# Reading a minibinder interface on a bAvd-like domain, one design at a time

The target was a bAvd-like domain-containing protein from Bacteria candidate phyla, possibly a single domain of it: MQNEIPLFQKTYDFYKLFYLYIDHFPKKSREVLGQKIEQIILELLEAISRASYANQTEKIKDLKLASTKLDFLKTLIRLTHELKVIDQKKYLNLETNLQEIGKMLGGWIRSLKA

The starting design was a minibinder of 71 residues: SAEDEAEALLAELIPIAKVLGRYGRQQLFFRFILYLRKVLGGGSKAPRKIVKKVIKADDEIEEAAKAAEQQ

Predicted complex (target, then binder):
Amino acid sequence: MQNEIPLFQKTYDFYKLFYLYIDHFPKKSREVLGQKIEQIILELLEAISRASYANQTEKIKDLKLASTKLDFLKTLIRLTHELKVIDQKKYLNLETNLQEIGKMLGGWIRSLKA
Amino acid sequence: SAEDEAEALLAELIPIAKVLGRYGRQQLFFRFILYLRKVLGGGSKAPRKIVKKVIKADDEIEEAAKAAEQQ
Repeated sequence: MQNEIPLFQKTYDFYKLFYLYIDHFPKKSREVLGQKIEQIILELLEAISRASYANQTEKIKDLKLASTKLDFLKTLIRLTHELKVIDQKKYLNLETNLQEIGKMLGGWIRSLKA
Repeated sequence: SAEDEAEALLAELIPIAKVLGRYGRQQLFFRFILYLRKVLGGGSKAPRKIVKKVIKADDEIEEAAKAAEQQ
């Protein structure tokens, strides 16, 4: 219930952090991979925001969508590291934040199933 | 131009953002970023420069809010 504000804020801060890193992507990677990652972060934020206002049935649906977006986002962030687009320090910083977002999201989903 | 209009709109939103709490400001700027991508195209084009300005404005407002709390 009170988890939606911290989850949105953490995810929004992640978007800002990613935008800081995208400046250092090679141009081609920024235009293809970076753009896709940005799109998915914004879709994740949208799903979280919609869940905040939804009734319980629609709230679970929006949070499951957010979980799917988060899983794909984790995959793409890992790919940026595997392709050497970001270094290990930047990758660990992003990955740590994504794991915290996942814990918040999972906790919210569990609270609705009680 | 659409880019000039978007920058003017950002300037109009900043006073509003300053009177919102952190969550409200984040929601406002998030929705403005969605607007930018819709009207100017996504990703690496002209919206990127304006999105960086949004992030800078958000950071400056946050820092000003922290300074006020320390007083």

The site lay across the target's helices. Its Phe8, Tyr12, Tyr15, Tyr19, Leu42 and Leu45 formed an aromatic and aliphatic surface, with charges nearby at Asp13, Lys16, Asp23, Arg30, Glu38 and Glu46. The binder met this surface with helices 2 and 3, which were joined by a glycine-rich loop.

All structures and binding effects described here were computed, and none was measured in a laboratory. Every change was made in the binder, and each design was built on and compared with the current lead, meaning the best design up to that point.

## Helix 2 and the adjoining loop

The first design carried L34E in helix 2, and predicted binding was reduced. Binder Leu34 had rested against target Leu42, which the glutamate hardly reached. Binder Arg37 also lost its salt bridge to target Glu38. A carboxylate is a poor partner for a leucine, and here it may also have disturbed the neighbouring charge pair. The starting design remained the current lead.

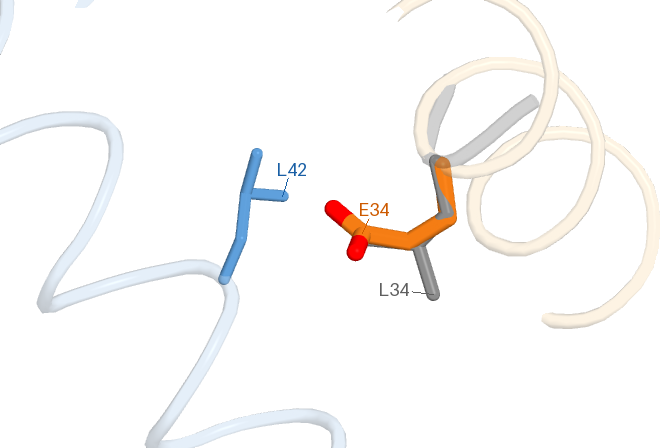
L34E beside target Leu42, with the old side chain in gray, the new one in orange and the target residue in blue. Dashes in these pictures mark polar contacts in a single prediction; the discussion ignores those that don't recur across predictions.

Combining Q26N in helix 2 with G43F in the loop left predicted binding essentially unchanged. The shorter Asn26 still met target Tyr12 but gave up target Gln9. Binder Gly43 had only grazed target Gln35, whereas the phenylalanine lay against target Tyr19, Ile22, Arg30, Gln35 and Glu38. A loss and a gain may have cancelled, or both changes may have mattered little. The larger footprint brought no net advantage, and neither change was kept.

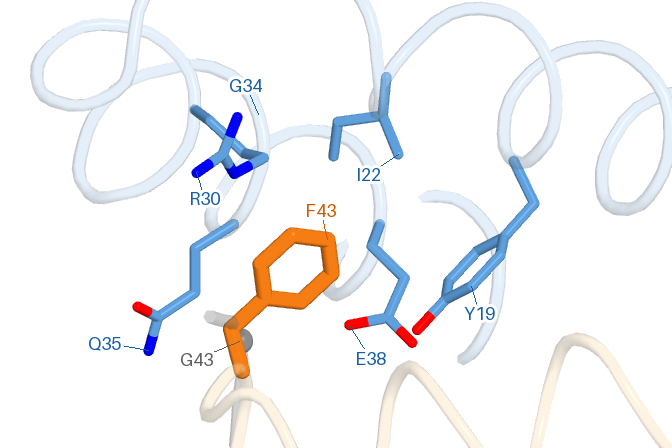
G43F among target Tyr19, Ile22, Arg30, Gln35 and Glu38.

G42P, also in the loop, was predicted to be harmless. Glycine and proline alike made only glancing contact with target Gln35. Proline restricts the backbone far more than glycine does, but any stiffening gave no evident benefit, so the current lead kept Gly42.

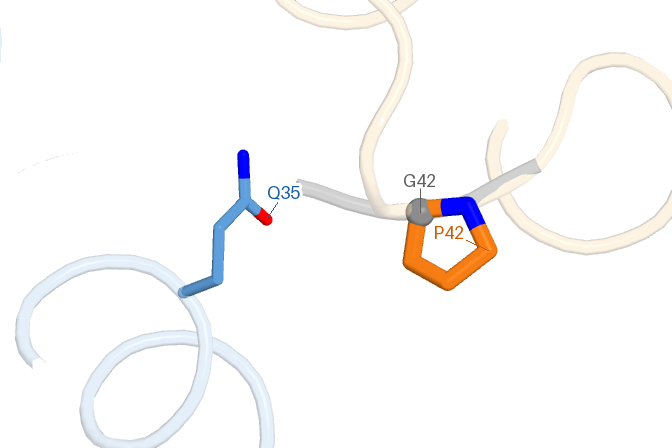
G42P near target Gln35.

## Around target Tyr15, Lys16 and Tyr19

With L36A in helix 2 and V51I in helix 3, predicted binding improved. Binder position 36 had no persistent contact with the target as either leucine or alanine. Binder Ile51 sat against target Tyr15 and Tyr19, as the valine had. Its extra carbon may have filled the space by those rings more snugly, while the alanine may have altered the binder's own packing. Neither change was tested alone, so the credit could not be divided. This design became the current lead, carrying both forward.

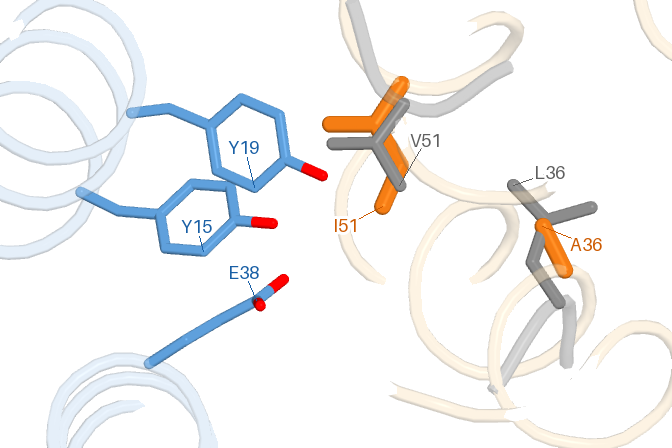
V51I and L36A, shown with target Tyr15, Tyr19 and Glu38.

D59N in helix 3 made the design less likely to bind, by the model. The salt bridge from binder Asp59 to target Lys16 became a hydrogen bond from a neutral amide. Farther away, binder Arg31 lost a salt bridge to target Glu46, and binder Ile33 came off target Tyr15. The cost could have come from the missing charge, those distant shifts or both. Asp59 stayed.

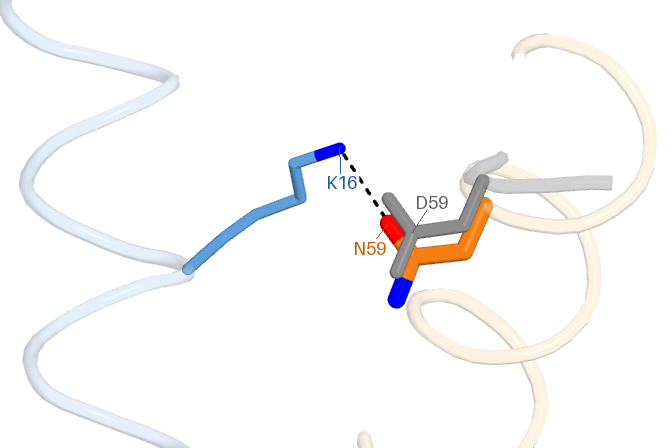
D59N next to target Lys16.

## The flanks at target Phe8 and Arg30

Q27G in helix 2 sharply reduced predicted binding. Binder Gln27 had leaned on the ring of target Phe8, and glycine left almost nothing to touch it. Although glutamine is polar, its methylene groups can cover a hydrophobic neighbour. Glycine also tends to destabilize helices, so this change plausibly cost both packing and helical order. It was discarded.

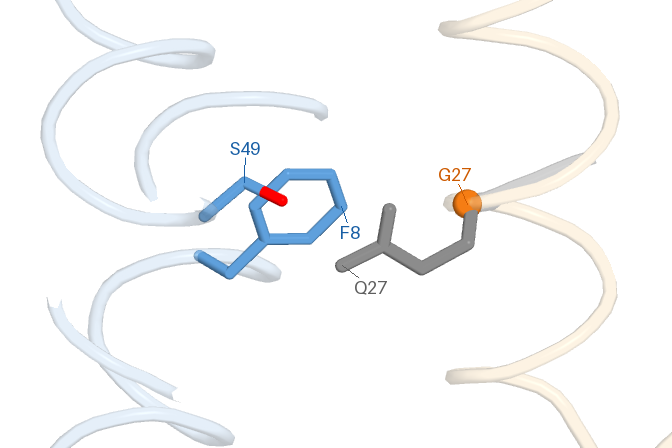
Q27G with target Phe8 and Ser49.

Predicted binding was about the same after R48M in helix 3. Binder Arg48 had contacted target Tyr19 and Arg30, bringing two positive charges close together. Methionine kept both contacts without the charge, and both it and binder Lys52 packed against target Asp23. Removing an apparent repulsion did not help, perhaps because the nearby acid on the target had already offset it. The current lead retained Arg48.

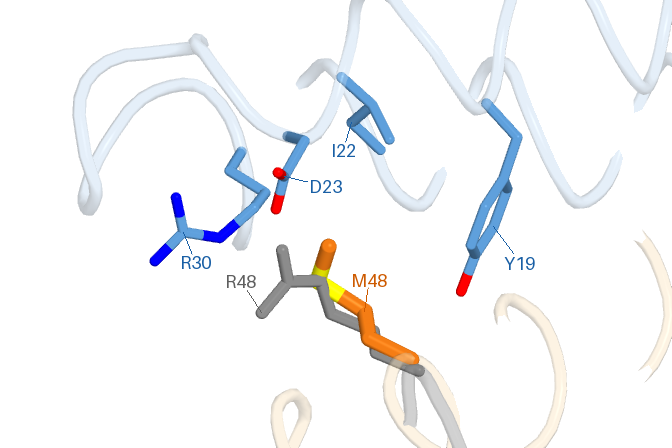
R48M among target Tyr19, Ile22, Asp23 and Arg30.

Y23Q and R37Y, toward opposite ends of helix 2, were together predicted to be very harmful. Binder Tyr23 had covered target Ile5, Phe8 and Gln9, while glutamine reached only Ile5. Binder Tyr37 stayed against target Leu42 but replaced the arginine's salt bridge to target Glu38 with a hydrogen bond. The bridge from binder Arg31 to target Glu46 also disappeared. New polar contacts, including a salt bridge from binder Arg48 to target Glu31, evidently did not compensate. Lost aromatic coverage and lost charge pairing were both plausible causes, and neither change was carried forward.

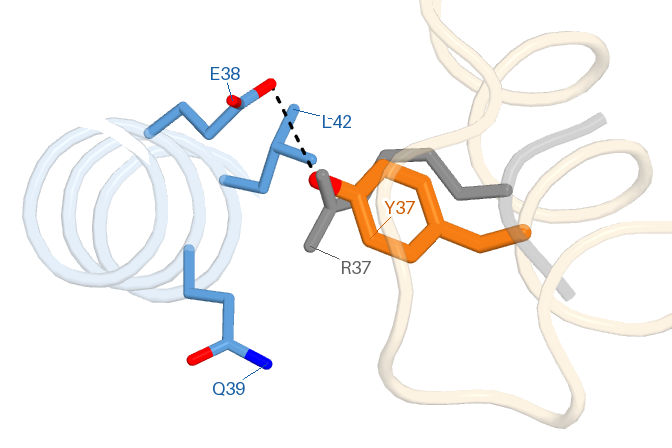
R37Y alongside target Glu38, Gln39 and Leu42.

P47S, near the start of helix 3, was predicted to be helpful. Proline and serine each only brushed target Tyr19, so the contacts did not explain the gain. One possibility is that serine let the helix and the preceding loop settle into a more suitable geometry. This design became the current lead, with P47S joining L36A and V51I.

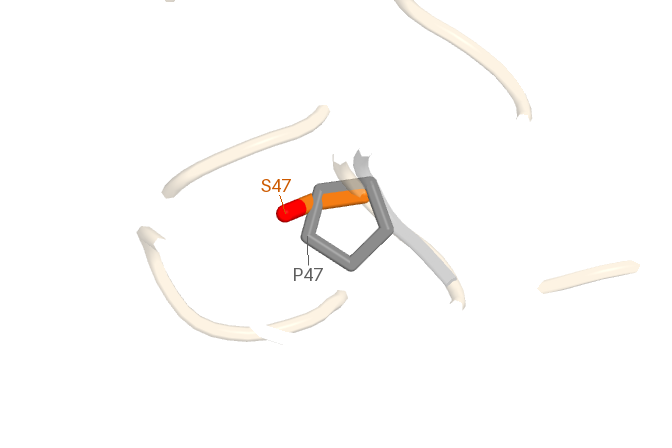
P47S, with no target residue near enough to be shown.

## The patch at target Leu42

Predicted binding fell steeply with L34F in helix 2. The phenylalanine did not take over the leucine's contact with target Leu42 and merely skimmed target Glu46, which lost its salt bridge to binder Arg31. Since both glutamate and phenylalanine fared worse than leucine here, the position seemed to depend on shape as well as hydrophobicity. A rigid ring cannot always fit where a branched aliphatic chain does. Leu34 was retained.

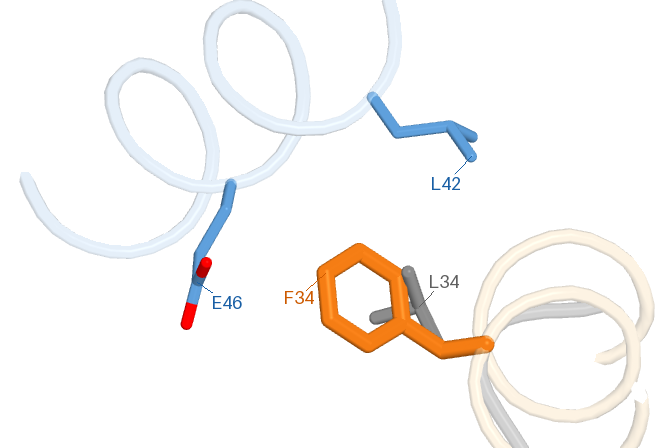
L34F with target Leu42 and Glu46.

## Polar contacts at target Tyr12, Asp13 and Lys16

D59N was tried again, now on the lead containing Ser47, and predicted binding was roughly unchanged. Once more, a hydrogen bond replaced the salt bridge to target Lys16. A backbone hydrogen bond to target Gln35 moved from binder Gly43 to Gly42, and binder Lys52 gained packing against target Asp23. The earlier losses at binder Arg31 and Ile33 did not recur. The value of the charge at position 59 therefore seemed to depend on the surrounding design. The change was not adopted.

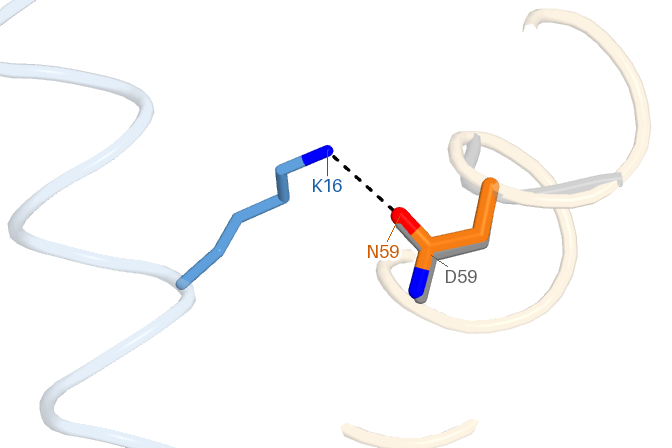
D59N and target Lys16.

Pairing E3D in helix 1 with D59Q in helix 3 reduced predicted binding. Neither acid at binder position 3 made lasting contact with the target. Binder Gln59 hydrogen-bonded to target Lys16 in place of the salt bridge, and its neighbour Asp58 lost a hydrogen bond to target Tyr12. The longer amide may have upset this polar cluster, although an indirect effect of E3D could not be excluded. Both changes were dropped.

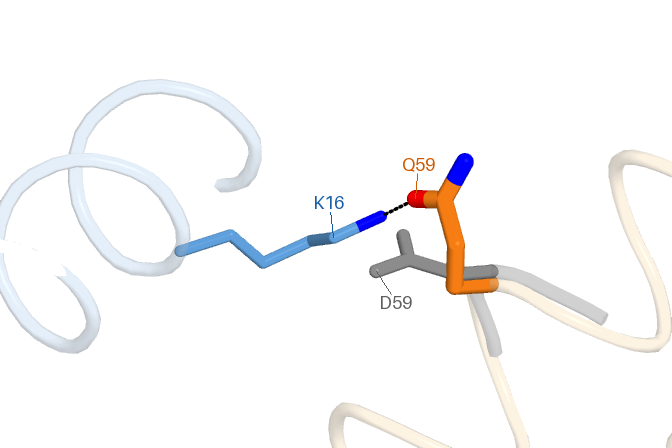
D59Q beside target Lys16.

By the model, R22H in helix 2 made binding less likely. Binder Arg22 had formed a salt bridge with target Asp13, whereas histidine managed only a faint contact with target Gln9. Binder Gln26 picked up a hydrogen bond to that aspartate, but binder Asp58 stopped packing against target Tyr12. Histidine is shorter than arginine and mostly uncharged at neutral pH, which probably made it a poor substitute. Arg22 stayed.

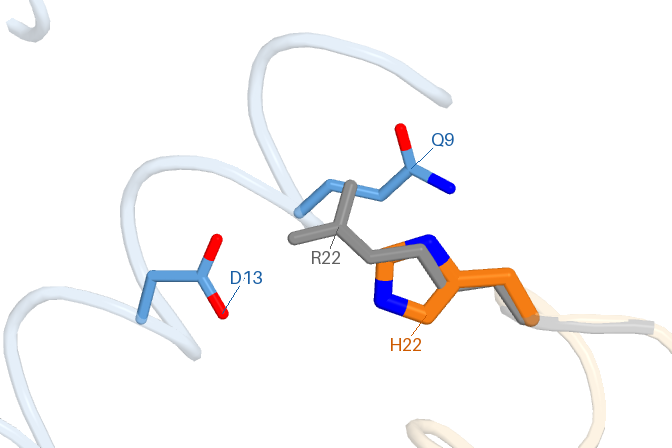
R22H with target Gln9 and Asp13.

D58E in helix 3 was predicted to be harmful. Glutamate preserved the aspartate's hydrogen bond and packing with target Tyr12, as well as its salt bridge to target Lys16. It even added packing against that lysine, while binder Tyr23 and Gln26 gained contacts with target Gln9 and Asp13, respectively. Nothing in these contacts accounted for the decline. The longer chain may have paid in strain or lost flexibility to reach the same partners, and it was not kept.

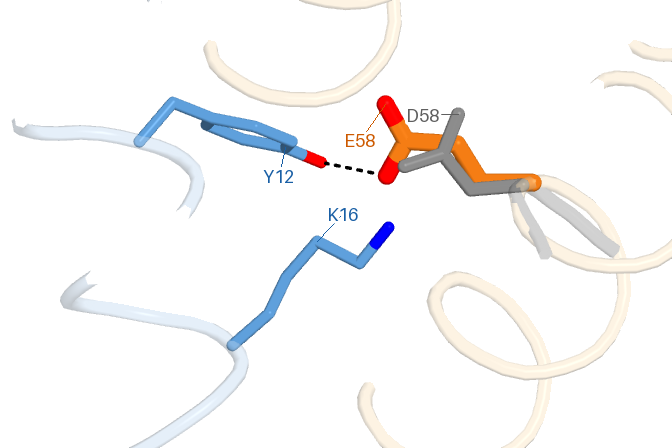
D58E next to target Tyr12 and Lys16.

## The hydrophobic face and its acidic border

The design with Y23L and R37D, both in helix 2, was far less likely to bind, by the model. Binder Leu23 still touched target Ile5 and Phe8, as the tyrosine did in the current lead. Binder Asp37, however, lost the arginine's packing and salt bridge with target Glu38 and scarcely reached target Leu42. The backbone hydrogen bond from binder Gly43 to target Gln35 went too. Placing a short acid near a target glutamate looked the likelier culprit, but positions 23 and 37 had again changed together, so their effects could not be separated. The current lead stood.

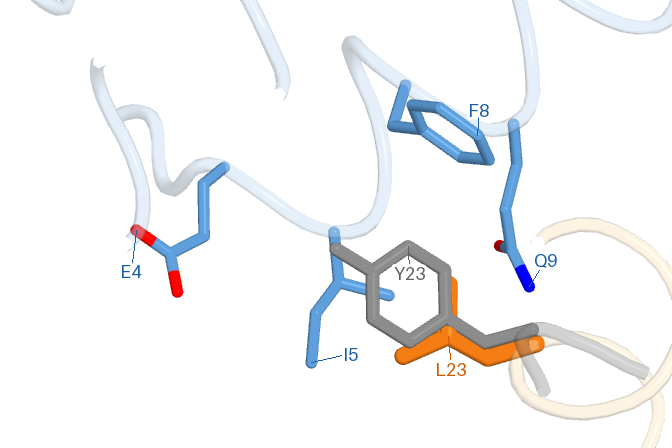
Y23L among target Glu4, Ile5, Phe8 and Gln9.

R31H in helix 2 plus I55D in helix 3 greatly reduced predicted binding. Binder Arg31 had supplied a salt bridge to target Glu46 and a hydrogen bond to target Ser49, and histidine made neither. Binder Ile55 had lain against target Lys16 and Tyr19, while aspartate kept only the lysine contact, without forming a salt bridge. Binder Ile33 and Leu34 also lost their packing against target Leu42, and Ile33 left target Tyr15. Despite some new contacts elsewhere, the pair seemed to loosen the hydrophobic centre. Neither change could be blamed alone, and both were discarded.

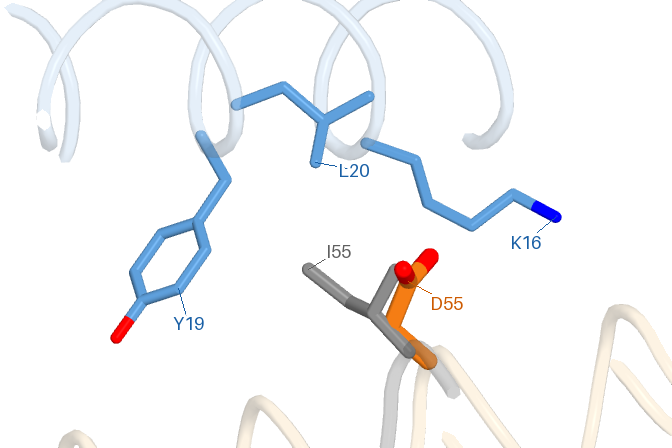
I55D with target Lys16, Tyr19 and Leu20.

## Helices 1 and 3

A2K, at the beginning of helix 1, left predicted binding about where it was. Neither alanine nor lysine engaged the target consistently, so the added charge probably had little bearing on the interface. The current lead kept Ala2.

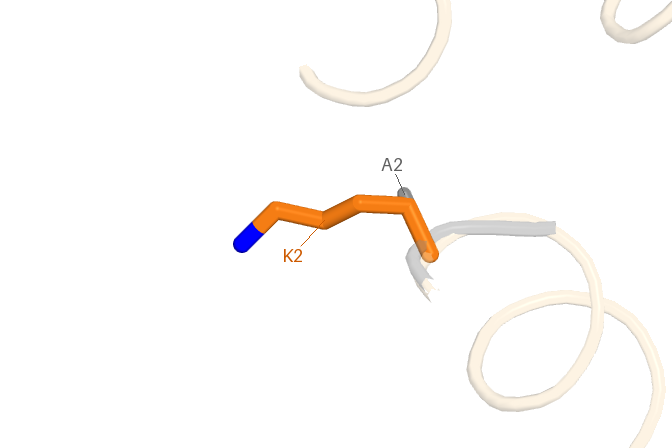
A2K, with no target residue close enough to appear.

R48K together with D58N, both in helix 3, was predicted to be strongly harmful. In the current lead, binder Arg48 formed a salt bridge with target Asp23 and lay against target Arg30. Lysine lost both interactions yet remained near that positive charge. Binder Asn58 kept the hydrogen bond to target Tyr12 but lost the packing on its ring and the salt bridge to target Lys16. Methionine had been tolerated at position 48 on an earlier lead, so any penalty there may have come from keeping the repulsion while losing the packing. D58N could equally have driven the result, and neither change was kept.

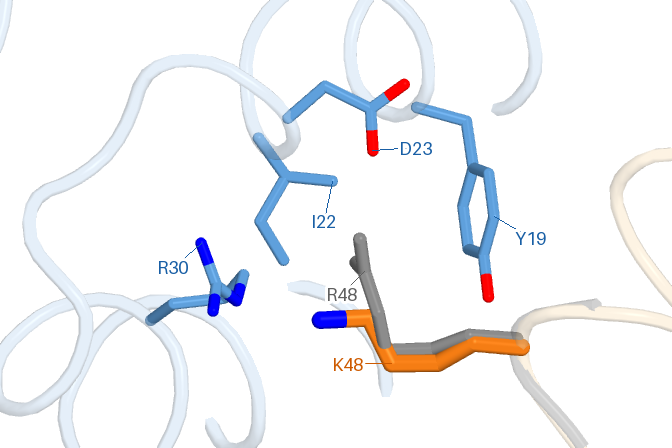
R48K among target Tyr19, Ile22, Asp23 and Arg30.

## The whole interface

The best design overall carried L36A, P47S and V51I: SAEDEAEALLAELIPIAKVLGRYGRQQLFFRFILYARKVLGGGSKASRKIIKKVIKADDEIEEAAKAAEQQ

Its predicted binding was greatly improved over the start, and its interface was modelled with confidence.

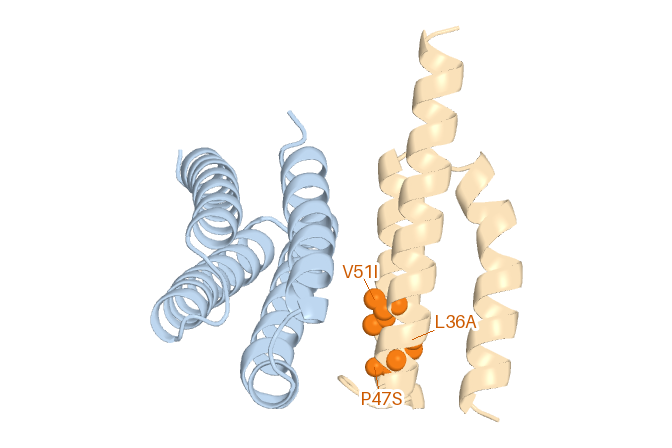
The final complex, with the target in pale blue, the binder in pale orange and the side chains changed by L36A, P47S and V51I as orange spheres.

At the centre, the predictions favored closely fitted hydrophobic side chains. Binder Phe30 spanned target Phe8, Tyr12, Leu42, Leu45 and Glu46, and binder Ile33 linked target Tyr15 and Leu42, although neither position was varied. The preferred binder had leucine at 34 against target Leu42, glutamine at 27 and tyrosine at 23 against target Phe8, and isoleucines at 51 and 55 against target Tyr19.

Around that centre, the predictions favored complementary charges of suitable length. Binder Arg22, Arg31 and Arg37 reached target Asp13, Glu46 and Glu38, respectively, while binder Asp58 and Asp59 paired with target Lys16. Support for binder positions 23, 31, 37, 51 and 55 came only from paired changes, and the evidence for the charge at 59 was mixed. Serine was preferred to proline at 47, and position 48 accepted arginine or methionine.

The changes to avoid, by the model, were glycine at 27, an acid or a bulky ring at 34, histidine at 22 and a longer acid at 58, along with combinations that stripped away salt bridges and hydrophobic packing together.